# Shaping a nanobody against endoribonuclease YbeY

The surface of YbeY covered by this nanobody combines an exposed loop with neighbouring helices that present aromatic, aliphatic and charged side chains. The target protein comes from Eubacteriales.

Target sequence: MTVELWNQVPPNLSFHYRQLAQQVVQTACEAEQFPYAPEVSITLTDDAHIRELNRESRGIDAPTDVLSFPMVDYCRPADYTLLEENLEACINPDTEEVCLGDIVLSLERVRAQAEAYGHSVRREYAFLIAHSMLHLLGYDHMEEEERAVMEEHQRIIMHRLGIKR

Starting nanobody: QVQLQESGGGLVQAGGSLRLSCAASGSGFDLLIMTWYRQAPGKQREWVATMISDGLKYYASSVEGRFTLSRDNAKNTVYLQMNSLKPEDTAVYYCNLKERFIDYWGQGTQVTVSS

All structures and binding effects here come from computation, and none is an experimental measurement. Residues are numbered sequentially along each chain, without an antibody numbering scheme. Every swap is in the nanobody, and each variant is compared with the template, the best design so far.

## D30G + R100S + D103P

With D30G + R100S + D103P, the ranking is essentially unchanged, and the template stays. In CDR3, serine 100 gives up arginine's bonds to target H119 and E124, but escapes the like charge of target R165 and hydrogen-bonds to Y117. Proline 103 rests against target H141, while CDR1 position 30 loses a faint contact with target A116. Gains and losses may cancel.

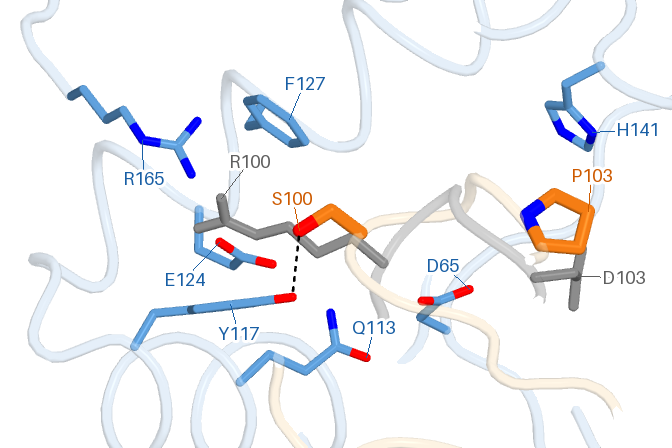
R100S and D103P near target Y117, E124, F127 and H141, with old side chains gray, new ones orange and target residues blue. Here and below, any dashes link polar atoms that lie close in one sampled model; a bond that most other predictions lack is treated as absent in the text.

## L32N + K98N

Predicted affinity holds about level for L32N + K98N, which is not kept. CDR1 leucine 32 lies against target Q113 and Y117, whereas asparagine only grazes Y117. In CDR3, losing lysine 98 removes a hydrogen bond to target T64 and a salt bridge to D65. The contacts do not explain why this costs so little.

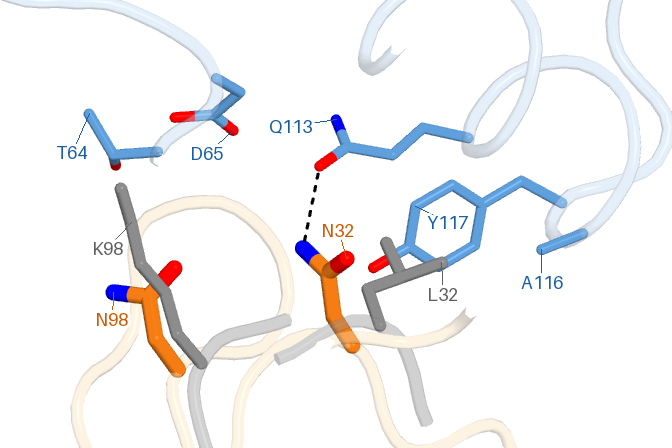
L32N and K98N with target T64, D65, Q113 and Y117.

## L31T

The CDR1 swap L31T ranks higher and becomes the template. Leucine has no stable contact here, but threonine settles against target A116 and Y117. Its shorter side chain probably fits this helical surface better, enough to outweigh the loss of binder K98's salt bridge to target D65.

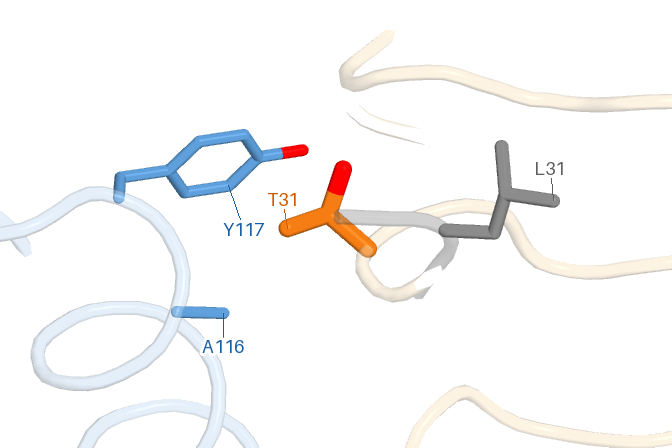
L31T beside target A116 and Y117.

## I52L + S53N + F101L

I52L + S53N + F101L is expected to be a stronger binder and is carried forward. In CDR2, leucine 52 packs against target P63 and R109, which isoleucine only brushes, and asparagine 53 extends light contact from target R109 to Q113, A116 and Y117. In CDR3, phenylalanine 101 contacts target F127, L128, H131 and H141, while leucine retains only H131. Binder T50 also leaves target A62. Better CDR2 packing may pay for these losses, but no swap is isolated.

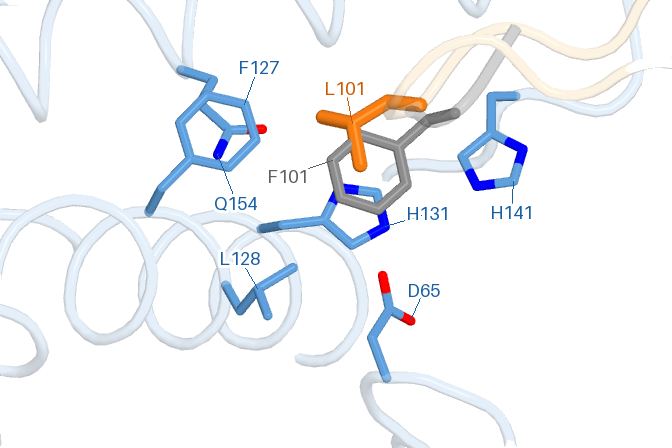
F101L among target F127, L128, H131 and H141.

## N53D + Y58F

The CDR2 pair N53D + Y58F ranks far lower and is discarded. No reliable complex is modelled, so the new contacts are unknown. Position 53 gains a charge beside the target helix, and position 58, which lies against target R51, A62 and P63, loses its hydroxyl. Either could be responsible.

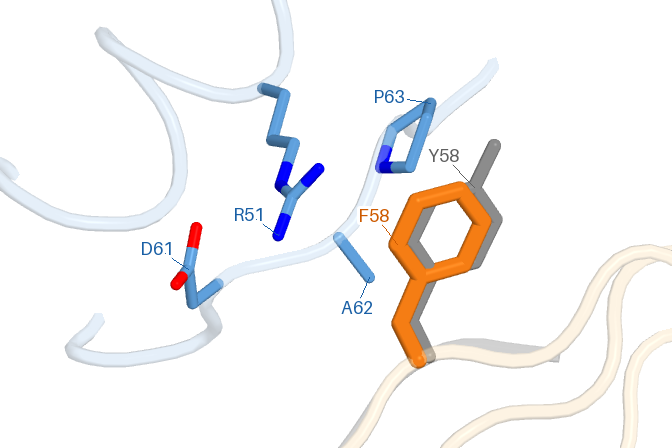
Y58F with target R51, A62 and P63.

## L56F + K98R + D103Q

For L56F + K98R + D103Q, the predicted effect is strongly negative, and the template stands. The binder's placement becomes uncertain. In the template, CDR2 L56 grazes target R109, CDR3 K98 grazes target D65, and the backbone of CDR3 D103 hydrogen-bonds to target R147. All three replacements are larger, but crowding is only a guess.

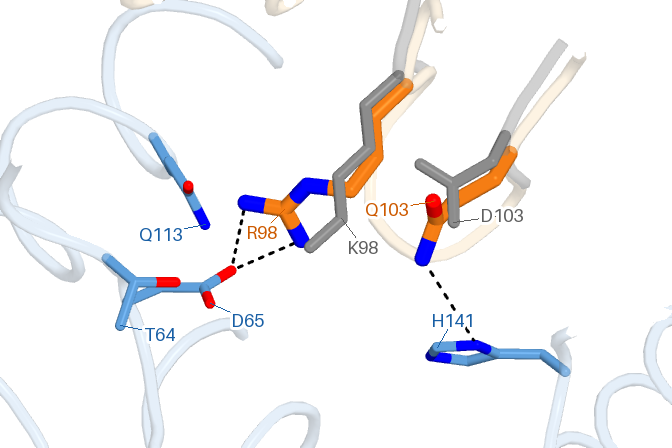
D103Q and K98R near target T64, D65 and H141.

## D54Y + K98N + I102R

D54Y + K98N + I102R is predicted to destabilize the complex severely and is dropped, with no dependable binding geometry. CDR2 aspartate 54 forms a salt bridge with target R109 that tyrosine cannot make. In CDR3, arginine 102 brings positive charge near target R147 and E151. Both are plausible causes, more so than removing binder K98's faint contact with target D65.

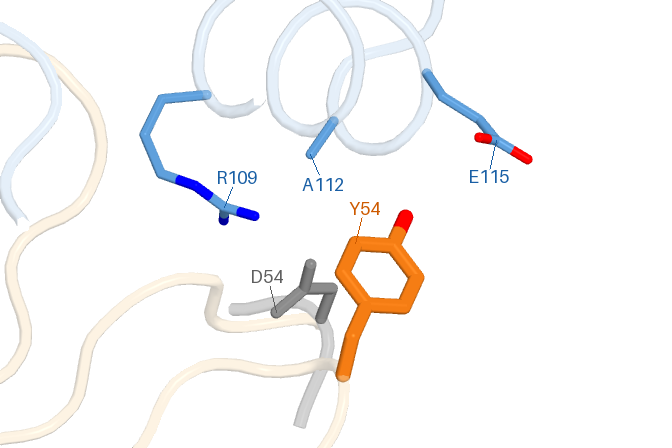
D54Y with target R109, A112 and E115.

## I33T + L52T + I102T

Predicted affinity is lower for I33T + L52T + I102T, so it is set aside. CDR3 threonine 102 improves on isoleucine's light contacts, packing against target R147 and hydrogen-bonding to E151, and binder K98 regains its salt bridge. However, CDR1 position 33 loses slight contact with target Q113, and CDR2 threonine 52 scarcely reaches target P63 and R109. Losing leucine's packing may dominate.

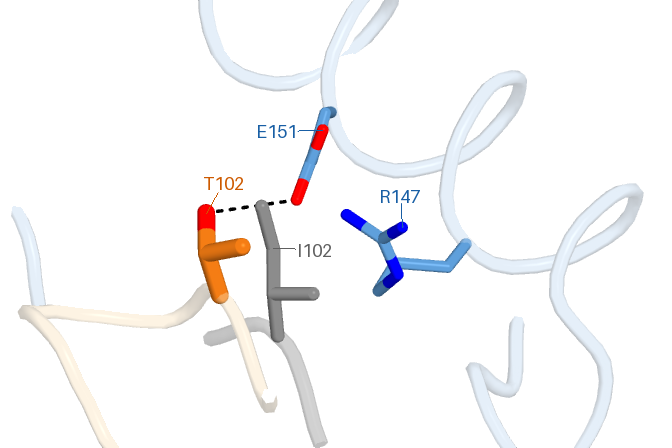
I102T beside target R147 and E151.

## L52I + Y58L + L101V

L52I + Y58L + L101V ranks much lower and is not retained. Its docking is unresolved. The swaps alter CDR2 packing on target P63 and R109, remove the ring lying on target R51, A62 and P63, and shorten the CDR3 side chain against target H131. Simply staying hydrophobic appears insufficient.

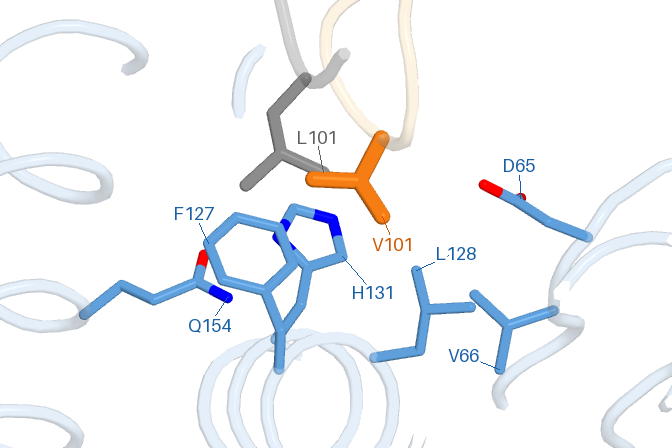
L101V near target F127, L128 and H131.

## F29V + I33D

The predicted effect of F29V + I33D is positive, making this the new template. Neither CDR1 swap adds a contact: position 29 stays off the target, and position 33 still only skims target Q113. Elsewhere, binder K98 recovers its salt bridge to target D65 and binder L101 gains packing on target L128, although binder R100 approaches the like-charged target R165. The benefit may be indirect, through a shift in how the loops sit.

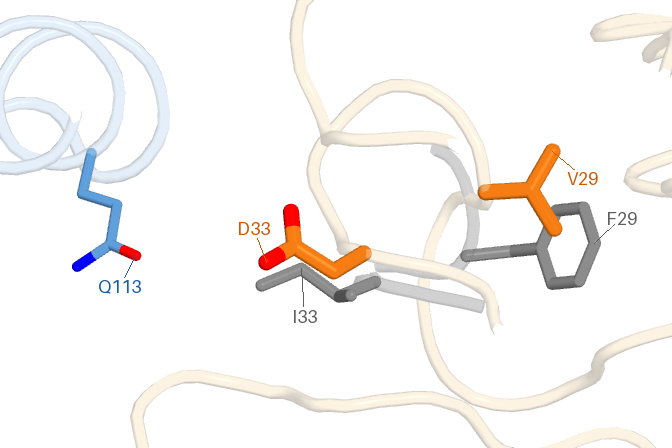
I33D and F29V with target Q113.

## T50W

T50W is expected to be a much weaker binder and is rejected. In this template, CDR2 threonine 50 sits against target A62. With tryptophan, the model finds no convincing arrangement, suggesting that the large indole ring lacks room beside the target loop.

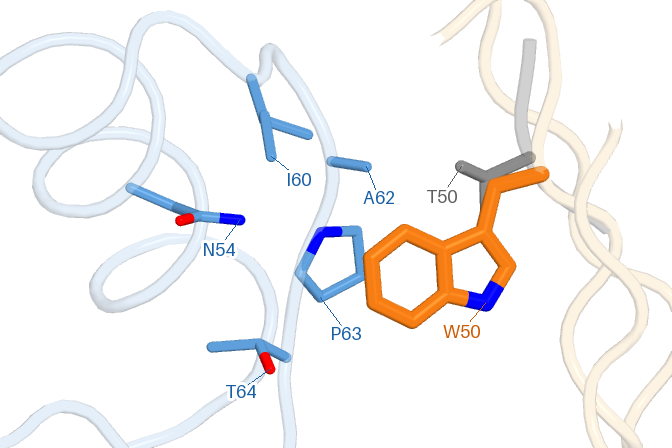
T50W near target I60, A62 and P63.

## Y58L

On its own, Y58L ranks far lower, leaving the template in place. The CDR2 tyrosine spans target R51, A62 and P63, and without it the complex is poorly defined. A flat ring suits proline and arginine surfaces, which leucine probably cannot cover as well. This swap alone could account for the earlier triple variant containing it.

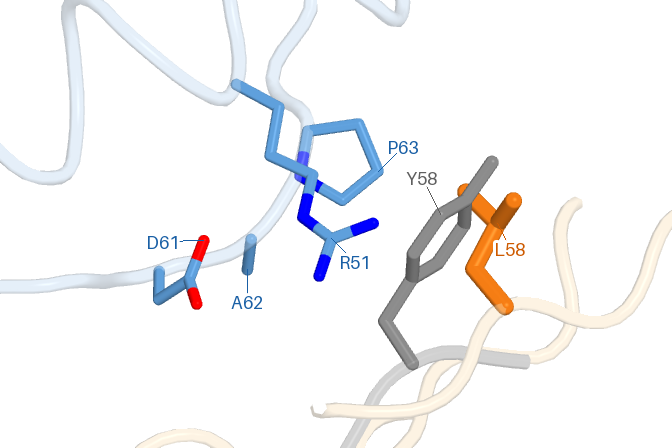
Y58L facing target R51, A62 and P63.

## L56F + Y58D

Predicted affinity falls sharply with L56F + Y58D, which yields no trustworthy complex and is not adopted. In CDR2, leucine 56 makes only glancing contact with target D47 and R109. Aspartate 58 could in principle pair with target R51, but lacks a ring to cover A62 and P63. The two effects cannot be separated.

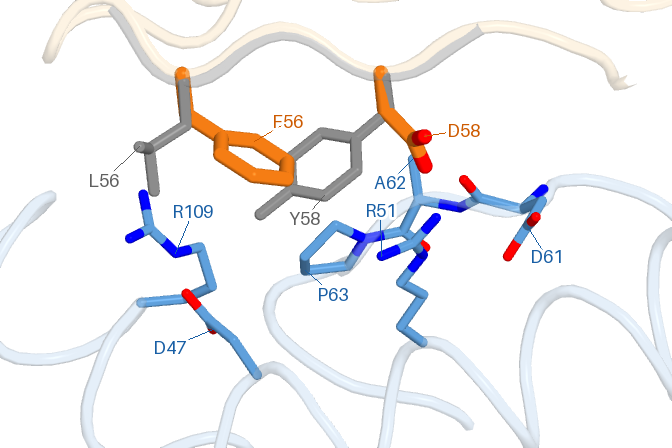
Y58D and L56F laid onto the earlier design's pose, with target D47, R51, P63 and R109.

## Y58I + L101T

Y58I + L101T is predicted to destabilize the complex greatly and is also dropped. Its binding mode is unclear. CDR2 again loses its tyrosine, while a small polar residue replaces the CDR3 leucine against target F127, L128 and H131. The missing tyrosine may suffice, so threonine's own cost is unknown.

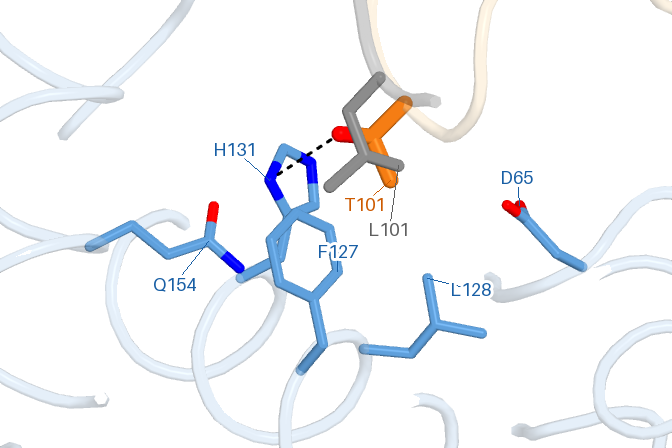
L101T with target F127, L128 and H131.

## N53F

N53F ranks about the same, and the template keeps asparagine. Phenylalanine turns light CDR2 contacts with target A112, Q113 and A116 into fuller packing. This spot seems to accept bulk without rewarding it.

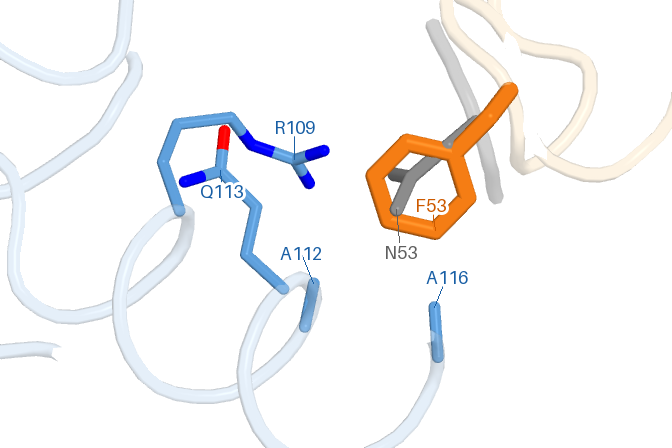
N53F against target A112, Q113 and A116.

## L32N + K57T + K98R

L32N + K57T + K98R is predicted to stabilize the complex and is kept. CDR1 asparagine 32 hydrogen-bonds to target Y117, where this template's leucine has no lasting contact. CDR3 arginine 98 preserves the salt bridge to target D65, and CDR2 position 57 stays away from the target. The new hydrogen bond is a plausible contributor, though not isolated. L32N and K98R each appear in an earlier variant that brings no gain, so context seems to matter.

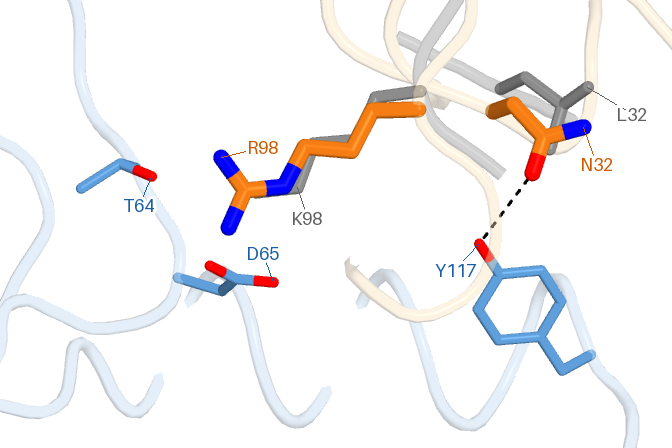
K98R and L32N with target T64, D65 and Y117.

## The resulting design

This last variant is the best overall. It ranks far above the start, with a confidently modelled interface, and carries F29V + L31T + L32N + I33D + I52L + S53N + K57T + K98R + F101L.

Final nanobody: QVQLQESGGGLVQAGGSLRLSCAASGSGVDTNDMTWYRQAPGKQREWVATMLNDGLTYYASSVEGRFTLSRDNAKNTVYLQMNSLKPEDTAVYYCNLRERLIDYWGQGTQVTVSS

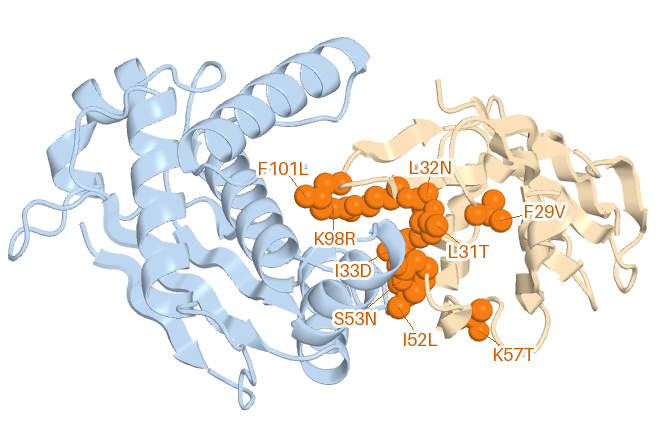
The final complex, with the target pale blue, the binder pale orange and side chains that differ from the start as orange spheres.

## What YbeY asks of a binder

The predictions favor close packing around the target loop from I60 to P63. Binder framework W47, never varied, covers one part, while Y58 and L52 meet target P63. Tyrosine 58 has the clearest support, since every variant replacing it ranks far lower. Position 50 appears to need a small side chain.

Along the target helices, the favored design places threonine 31 near target A116, a hydrogen-bonding asparagine 32 at target Y117, and hydrophobic leucine 101 against target F127, L128 and H131. Binder R100 lies on target Y117 and F127, and binder I102 and the D103 backbone meet target R147. Position 53 accepts asparagine or phenylalanine.

The modelled charge pairs are an acid at binder 54 for target R109 and a base at binder 98 for target D65, although the latter is dispensable in one variant. The predictions argue against tryptophan at 50 and against replacing tyrosine 58. Less certainly, because those swaps come in groups, they discourage shrinking leucine 52 or 101 and removing aspartate 54.